The nanobody covered a surface of a bacterial AlpA family phage regulatory protein that comprised an extended N-terminal strand, a short proline-containing loop and the neighbouring helices.

Target sequence: MNETLVTNQLSGFLRLEQVLQLIPVSKATWWNGCRSGQFPKPYKLAPRVTAWKANDIRQWIERFDSTYPATEI

Starting nanobody: QVQLQESGGGLVQAGGSLRLSCAASGRTSSLFSMGWYRQAPGKEREFVATIIRLLPPMYADSVKGRFTISRDNAKNTVYLQMNSLKPEDTAVYYCAAVRIIIDYENGTFSAIFYWGQGTQVTVSS

This is the structural model for those sequences.
């Protein structure tokens, strides 16, 4: 049985690589979802530094955890 | 603890089709997502398709329009219908399930990826 565990902080910012270690999609899929509003928006912290607020990622995940009155995908 | 069992791989000619299945067993309630990755020899494992709860299916650009992922929630099973197969699709296909844990006391969140053993898909020209 193969398992992989990745842990990140609930505060601060996550870089793309850290987000993708948590969220099971490709870079391209993640960016497409960010542009469409399906995923949390990024922030440009510096010219070559784009990141996501950890709190925004947490809130996005929580939409699936406690509010599923049988809403289908 | 989640166990994943893939099936449906095989050898097929270019232009052909295959359907992969992945059955999840164990503590499968509250899984965040189920989906598929693949790994060709000498390459990194790459994302293929996933179903995240409450979201439409999502696909890598290389398979959009050719592959369809679906889920039978009653059976905890996801399927990957692969049409118009190309030699470039040759890889070991891995089912993945993800659980996300939020630890408010310690201020962390974690993803646990559960992986199947993989099923070989070979597309001959």
């Amino acid at each position: 049985m193969n398992e992989t565990l990745v842990t990140n902080q609930l505060s601060g910012f996550l870089r793309l690589e850290q987000v993708l270690q948590l969220i099971p999609v490709s870079k391209a899929t993640w960016w497409n979802g960010c542009r469409s509003g399906q995923f949390p928006k990024p922030y440009k912290l510096a010219p070559r530094v784009t990141a996501w607020k950890a709190n925004d990622i947490r809130q996005w995940i929580e939409r699936f955890d406690s509010t599923y009155p049988a809403t289908e995908i | 603890q989640v166990q994943l069992q893939e099936s449906g791989g095989g050898l097929v000619q270019a232009g052909g089709s295959l359907r992969l299945s992945c059955a999840a067993s164990g503590r499968t309630s509250s899984l965040f997502s189920m989906g598929w990755y693949r790994q060709a020899p000498g390459k990194e494992r790459e994302f293929v398709a996933t179903i995240i709860r409450l979201l439409p299916p999502m696909y890598a650009d290389s398979v959009k329009g050719r592959f369809t992922i679906s889920r039978d929630n009653a059976k905890n099973t996801v399927y990957l219908q692969m049409n118009s197969l190309k030699p470039e699709d040759t890889a070991v296909y891995y089912c993945a399930a993800v659980r996300i844990i939020i630890d408010y006391e310690n201020g962390t969140f974690s993803a646990i990826f559960y992986w199947g053993q993989g099923t070989q898909v070979t597309v001959s020209s």

Residues are numbered sequentially along each chain, not by an antibody scheme. In the starting complex, the binder's CDR3 and the framework residue after it formed backbone hydrogen bonds with target N2, T4, V6, N8 and L10. Binder side chains rested on the target loop from I23 to S26 and on the helix bearing R58, I61, E62 and F64. All structures were generated by a model, and the effects on binding were computed from them rather than measured.

## Trial 1: F109I

Binder F109, in CDR3, lay among target N8, L10, L14, L22, I57, R58 and I61. Changing it to isoleucine was predicted to strengthen binding, and the variant became the current lead. I109 kept the backbone bond to target N8 and contacted N8, L10 and R58. Since contacts were lost, they do not readily explain the gain, although the smaller side chain may have fitted with less strain.

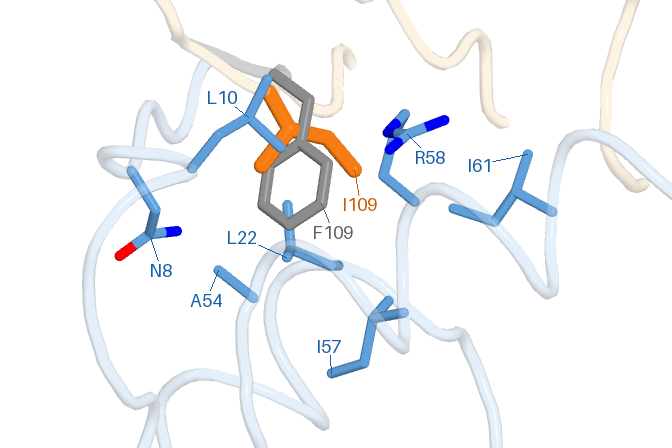
F109I near target N8, L10 and R58, with the old side chain gray, the new one orange and target residues blue. Here and below, any dashes link polar atoms that lie close in one sampled model; the text follows the consensus of the predictions, so the two can differ.

## Trial 2: F32L, V98S and Y104F

Binder F32, in CDR1, touched target I23, P24, W60 and I61. In CDR3, V98 met target P24 and Y104 hydrogen-bonded to target E62. The combination was predicted to be very harmful and was dropped. The model could not place this binder reliably, so no new contacts could be assigned. Reduced nonpolar contact and the missing tyrosine hydroxyl may both have contributed.

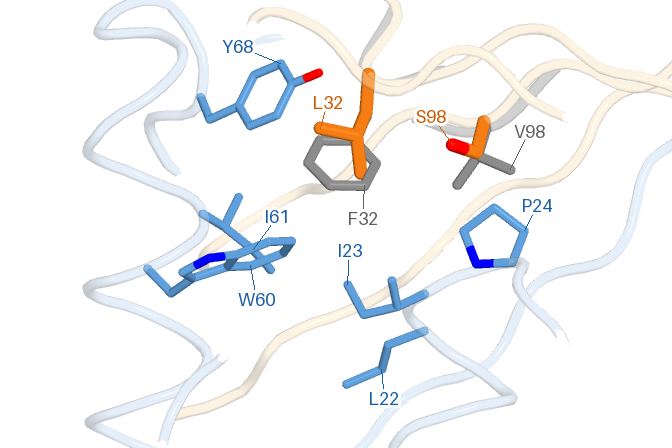
F32L and V98S with target I23, P24, W60 and I61.

## Trial 3: I100F

Binder I100, in CDR3, rested against target I61. With phenylalanine there, the design was more likely to bind, by the model, and became the current lead. The ring reached target L22 as well as I61, while binder F32 exchanged target I23 for D65. Bridging two nonpolar residues may have helped in this version of the binder.

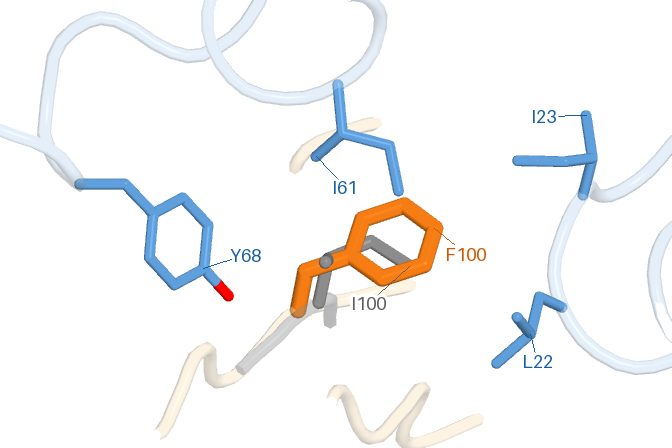
I100F with target L22, I23 and I61.

## Trial 4: L54G

Binder L54, in CDR2, contacted target F64. Removing its side chain was predicted to be harmless but brought no gain, so the current lead stood. Glycine only grazed F64, which suggests that the leucine contact was dispensable.

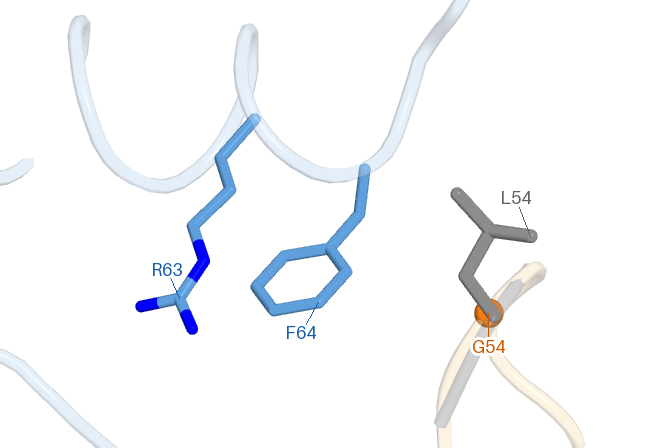
L54G beside target R63 and F64.

## Trial 5: F32K, Y59I and N106H

Binder F32 lay against target W60, I61, F64 and D65, whereas Y59 in CDR2 and N106 in CDR3 only brushed target T29 and Q9, respectively. Together the changes were predicted to weaken binding and were not kept. K32 retained only target F64 and D65, I59 stayed marginal, and H106 had no consistent partner. A charge beside nonpolar target W60 and I61 was a plausible cost, but its effect was not isolated.

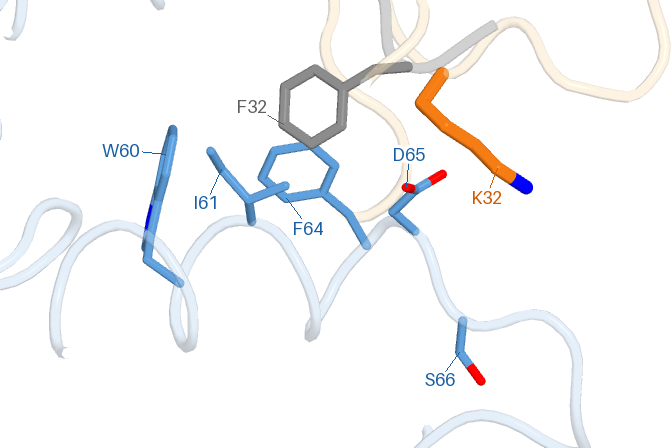
F32K with target W60, I61, F64 and D65.

## Trial 6: M58D

Binder M58, in CDR2, touched target T29 and F39. Aspartate was predicted to be helpful and joined the current lead. D58 hydrogen-bonded to the backbone of target S26 and to the side chains of S26 and T29. A short carboxylate probably suited this cluster of hydrogen-bond donors better than methionine did.

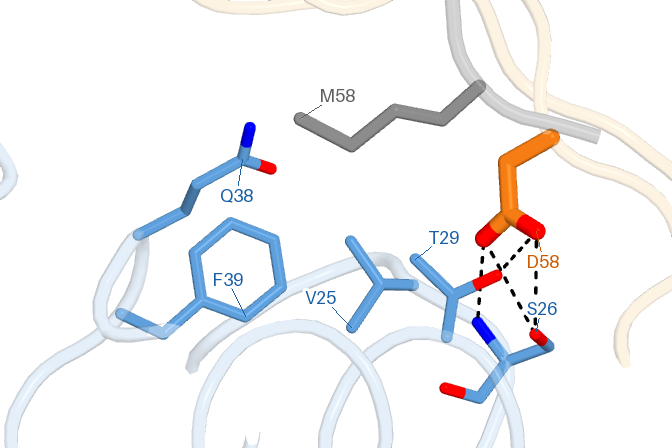
M58D with target S26, T29 and F39.

## Trial 7: F113A

Binder F113, in CDR3, contacted target V6 and P24 and formed a backbone bond with T4. The alanine variant was much less likely to bind, by the model, and was set aside. The backbone bond survived, but the ring's contacts disappeared and binder V98 left target P24. In this background, the lost packing apparently went uncompensated.

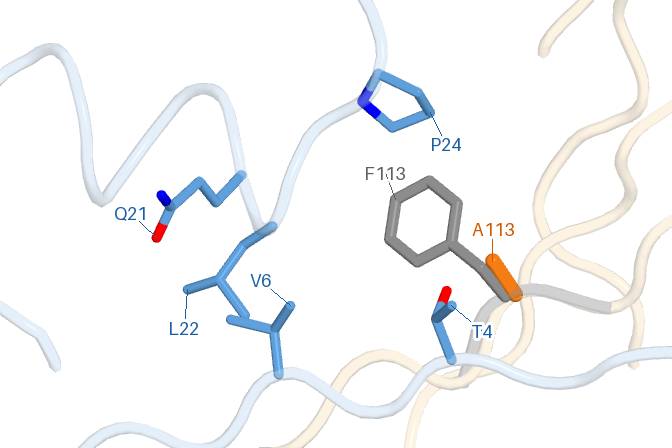
F113A with target T4, V6 and P24.

## Trial 8: Y104R

Binder Y104 hydrogen-bonded to target E62. Arginine was predicted to leave binding about the same and was not adopted. R104 formed a salt bridge with E62 but also approached the positively charged target R58, so attraction and repulsion may have cancelled.

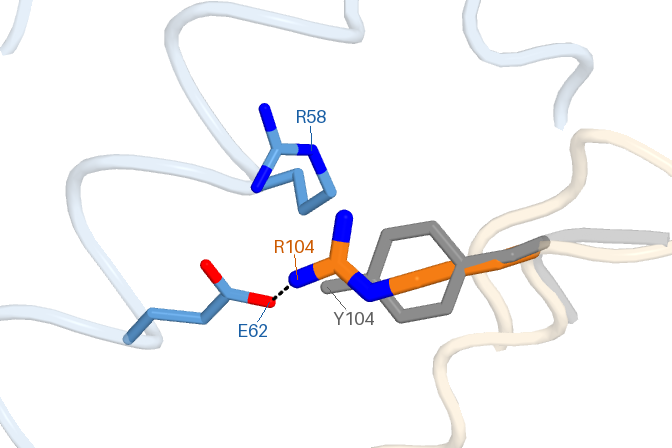
Y104R with target R58 and E62.

## Trial 9: I52Y, G107I and T108V

Binder I52, in CDR2, lightly touched target P24 and V25. In CDR3, G107 shared a backbone bond with target L10, and T108 lay on target T7. This set was predicted to weaken binding greatly and was discarded. Y52 bonded to the target P24 backbone and contacted V25, I107 added packing against L10, and V108 stayed on T7. Binder F47 lost target V25 and S26, and binder L55 lost F64. The tyrosine may have displaced its neighbours, though losing a flexible glycine could also have mattered.

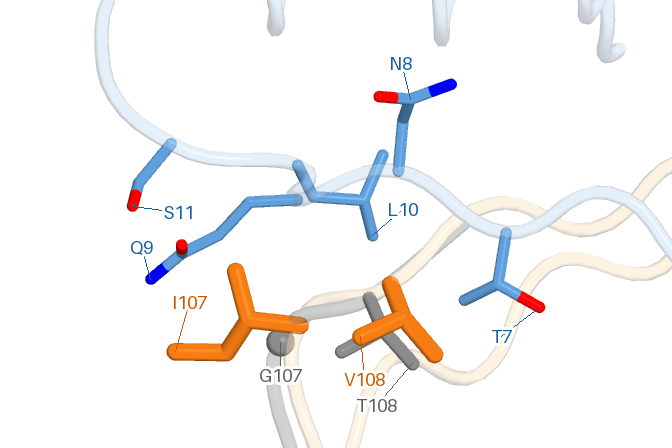
G107I and T108V along target T7, N8, Q9 and L10.

## Trial 10: S30G, I52V and I102Y

Binder S30, in CDR1, grazed target T67, as I52 did target P24 and V25. Binder I102, in CDR3, rested on target R58 and E62. The changes were predicted to be very harmful, leaving the current lead in place. G30 had no lasting contact, V52 remained peripheral, and Y102 added a hydrogen bond to target D65. Binder I109 lost its packing against target N8, but the contacts did not explain so large a decline.

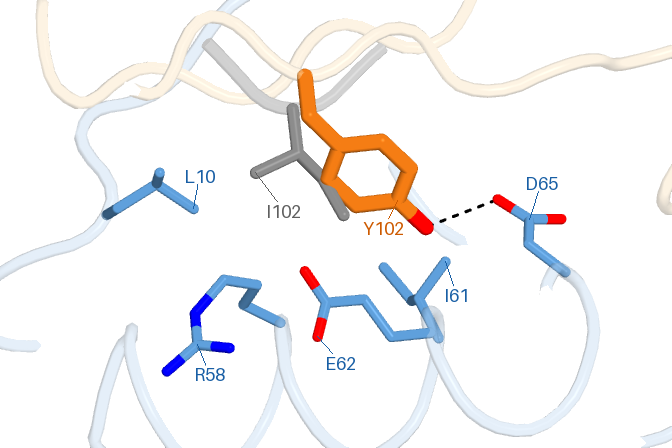
I102Y with target R58, E62 and D65.

## Trial 11: F100I, N106L and F113A

Within CDR3, binder F100 touched target L22, I23 and I61, N106 skimmed target Q9, and F113 contacted target V6 and P24. The combination was predicted to strengthen binding and became the current lead.

I100 held target L22 and I61, L106 still only skimmed Q9, and A113 kept just its backbone bond to T4. Binder F32 and V98 withdrew from target P24, but binder S33 gained contact with it, and binder T50 bonded to its backbone and touched V25. This new grip on the loop may explain why F113A, costly alone, and the reversal of the favorable I100F were acceptable here. The changes appeared to depend on one another, and none could be credited individually.

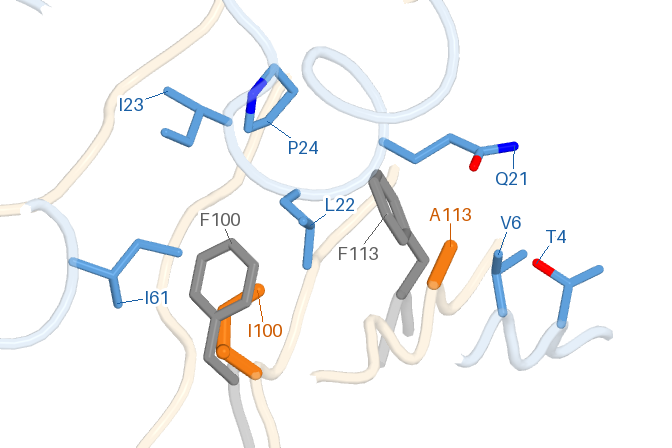
F100I and F113A with target V6, L22, P24 and I61.

## Trial 12: I52Y

Binder I52 now sat against target I23 and P24. By the model, tyrosine alone made the design far less likely to bind, and it was rejected. Y52 again bonded to the target P24 backbone and touched V25, while binder S33, F47 and F32 lost target P24, V25 and I61, respectively. Crowding by the ring probably outweighed the added hydrogen bond.

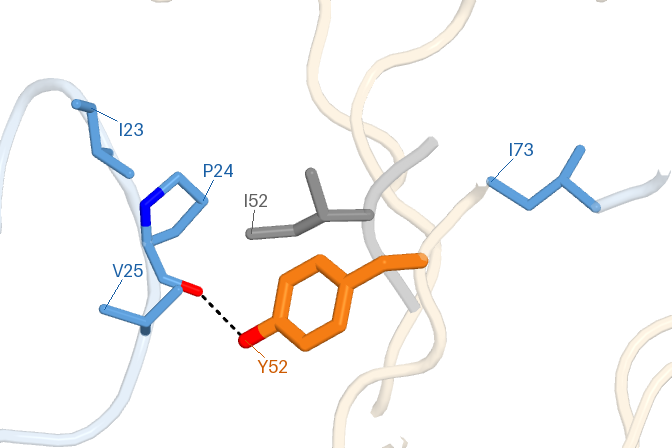
I52Y with target I23, P24 and V25.

## Trial 13: S110T

Binder S110, in CDR3, touched and hydrogen-bonded to target T7. Threonine was predicted to be harmless, without improving on the current lead. T110 preserved the bond and contacted target L5, suggesting that either small hydroxyl side chain would serve.

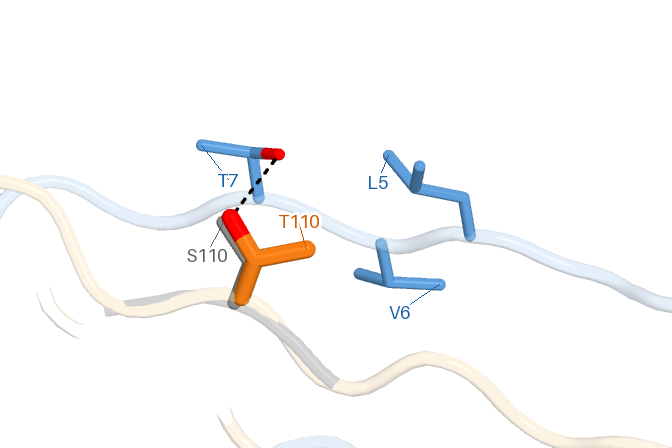
S110T beside target L5, V6 and T7.

## Trial 14: D58F

Binder D58 hydrogen-bonded to target S26 and T29. Phenylalanine was predicted to weaken binding sharply, so aspartate stayed. F58 contacted target V25, T29 and F39 but made no hydrogen bonds, and binder T50 lost its bond to target P24. Nonpolar contact seemed a poor substitute for this polar network.

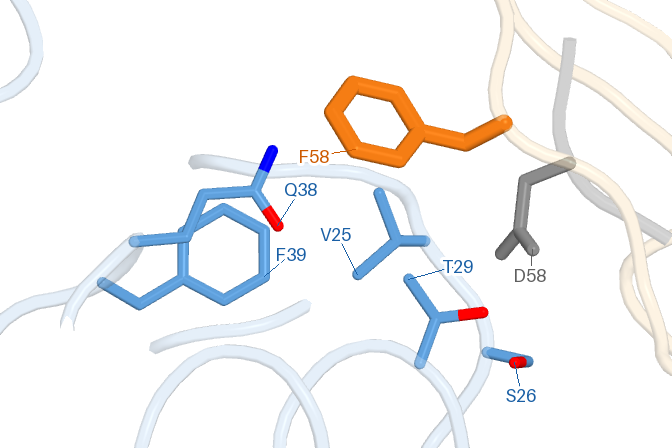
D58F with target V25, S26, T29 and F39.

## Trial 15: T50L

Binder T50, in CDR2, bonded to the backbone of target P24 and touched V25. The change was predicted to be very harmful and was not carried forward. L50 contacted both residues without the bond, and binder F47 lost target V25 and S26. The missing hydroxyl and added bulk probably both disturbed the fit against the loop.

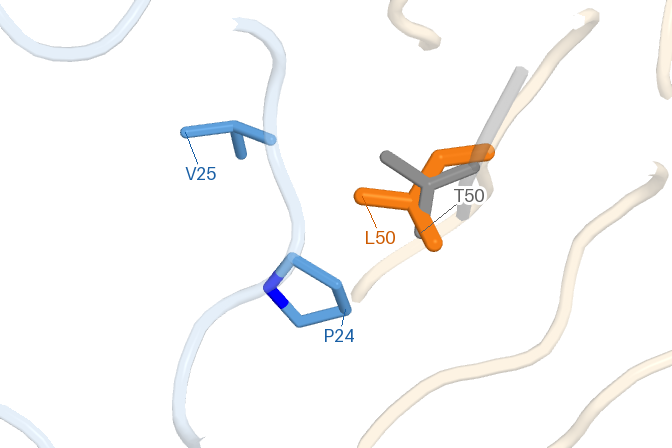
T50L beside target P24 and V25.

## Trial 16: I52L

Binder I52 contacted target I23 and P24. With leucine, the design was about as likely to bind, by the model, and the current lead was retained. L52 made the same contacts, consistent with a site that accepts aliphatic side chains of this size.

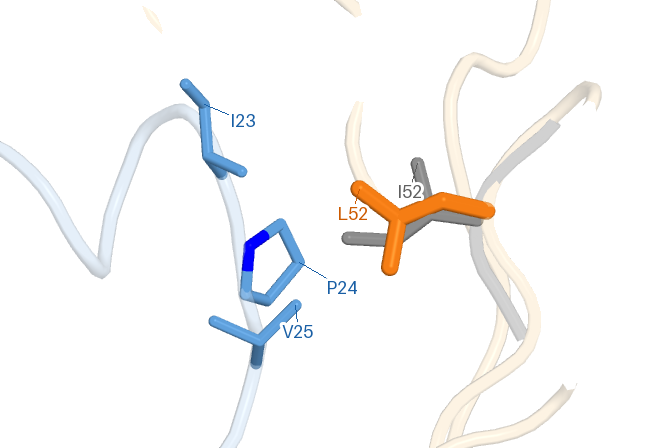
I52L with target I23, P24 and V25.

## Trial 17: F32Y

Binder F32 lay against target I23, I61 and F64. Adding a hydroxyl was predicted to be neutral, and phenylalanine remained. Y32 kept only the contact with target I61, so an aromatic ring here may have mattered more than its exact partners.

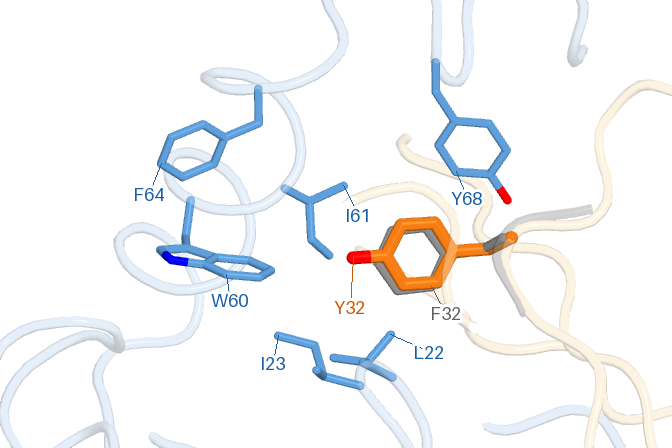
F32Y with target I23, I61 and F64.

## Trial 18: A111L

Binder A111, in CDR3, formed a backbone bond with target V6 and touched L22. Leucine was predicted to weaken binding and was dropped. L111 kept both interactions and added packing against target V6 and Q21, but binder I112 lost target L5. The larger side chain may have strained the paired strands.

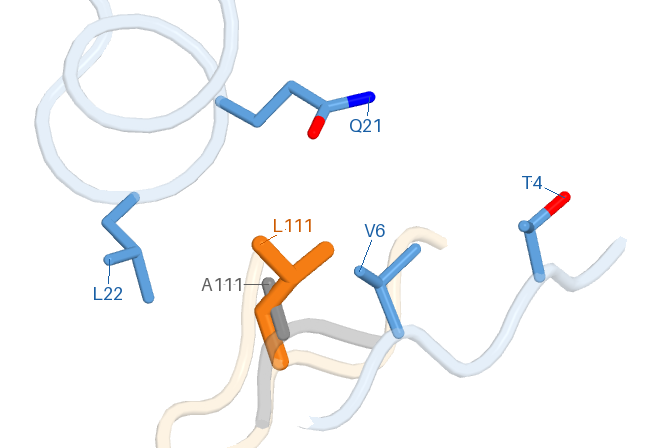
A111L with target V6, Q21 and L22.

## Trial 19: I112N

Binder I112, in CDR3, lay across target E3 and L5. Asparagine made the design much less likely to bind, by the model, and was not kept. N112 hydrogen-bonded to target T4 but gave up both contacts. That bond probably could not repay the loss of a branched, nonpolar side chain well suited to a strand.

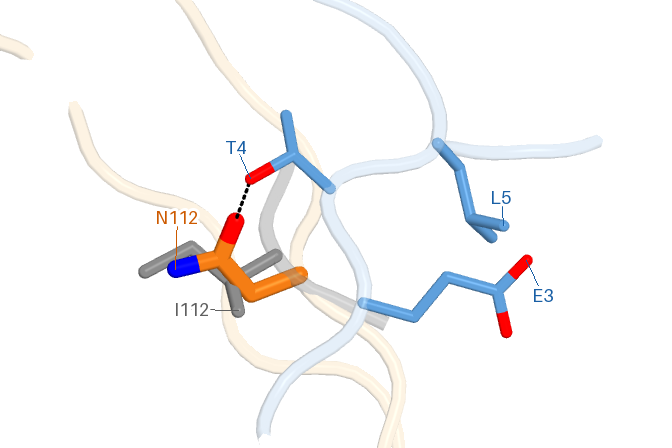
I112N along target E3, T4 and L5.

## The best design

The variant from trial 11 ranked highest and was predicted to bind far better than the start. It carried M58D, N106L, F109I and F113A, with position 100 back at isoleucine.

Final nanobody: QVQLQESGGGLVQAGGSLRLSCAASGRTSSLFSMGWYRQAPGKEREFVATIIRLLPPDYADSVKGRFTISRDNAKNTVYLQMNSLKPEDTAVYYCAAVRIIIDYELGTISAIAYWGQGTQVTVSS

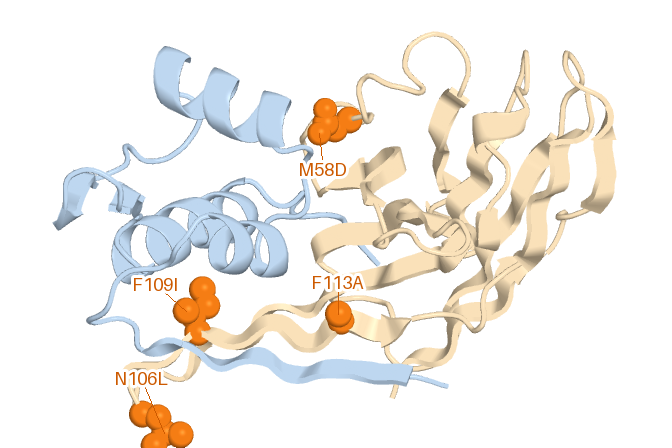
The whole final complex, with the target pale blue, the binder pale orange and side chains that differ from the start as orange spheres.

## What the predictions favored

Along the target's N-terminal strand, the predictions favored backbone pairing through binder positions 107, 109, 111, 113 and 115. The preferred side chains were isoleucine at 109 and 112, serine or threonine at 110, and a small alanine at 111. Alanine at 113 was favorable only in combination with F100I and N106L.

At target P24 to T29, they favored short polar binder residues, with T50 bonding to the P24 backbone and D58 to S26 and T29, alongside isoleucine or leucine at binder position 52. Against the target helix from R58 to F64, the better binders had an aromatic residue at 32, nonpolar residues at 100 and 102, and a partner for target E62 at 104. Binder position 54 tolerated the loss of its side chain.

The predictions argued against nonpolar replacements at binder positions 50 and 58, added bulk at 52 and 111, and asparagine at 112. An extra hydrogen bond tended to be a poor trade when it cost existing packing.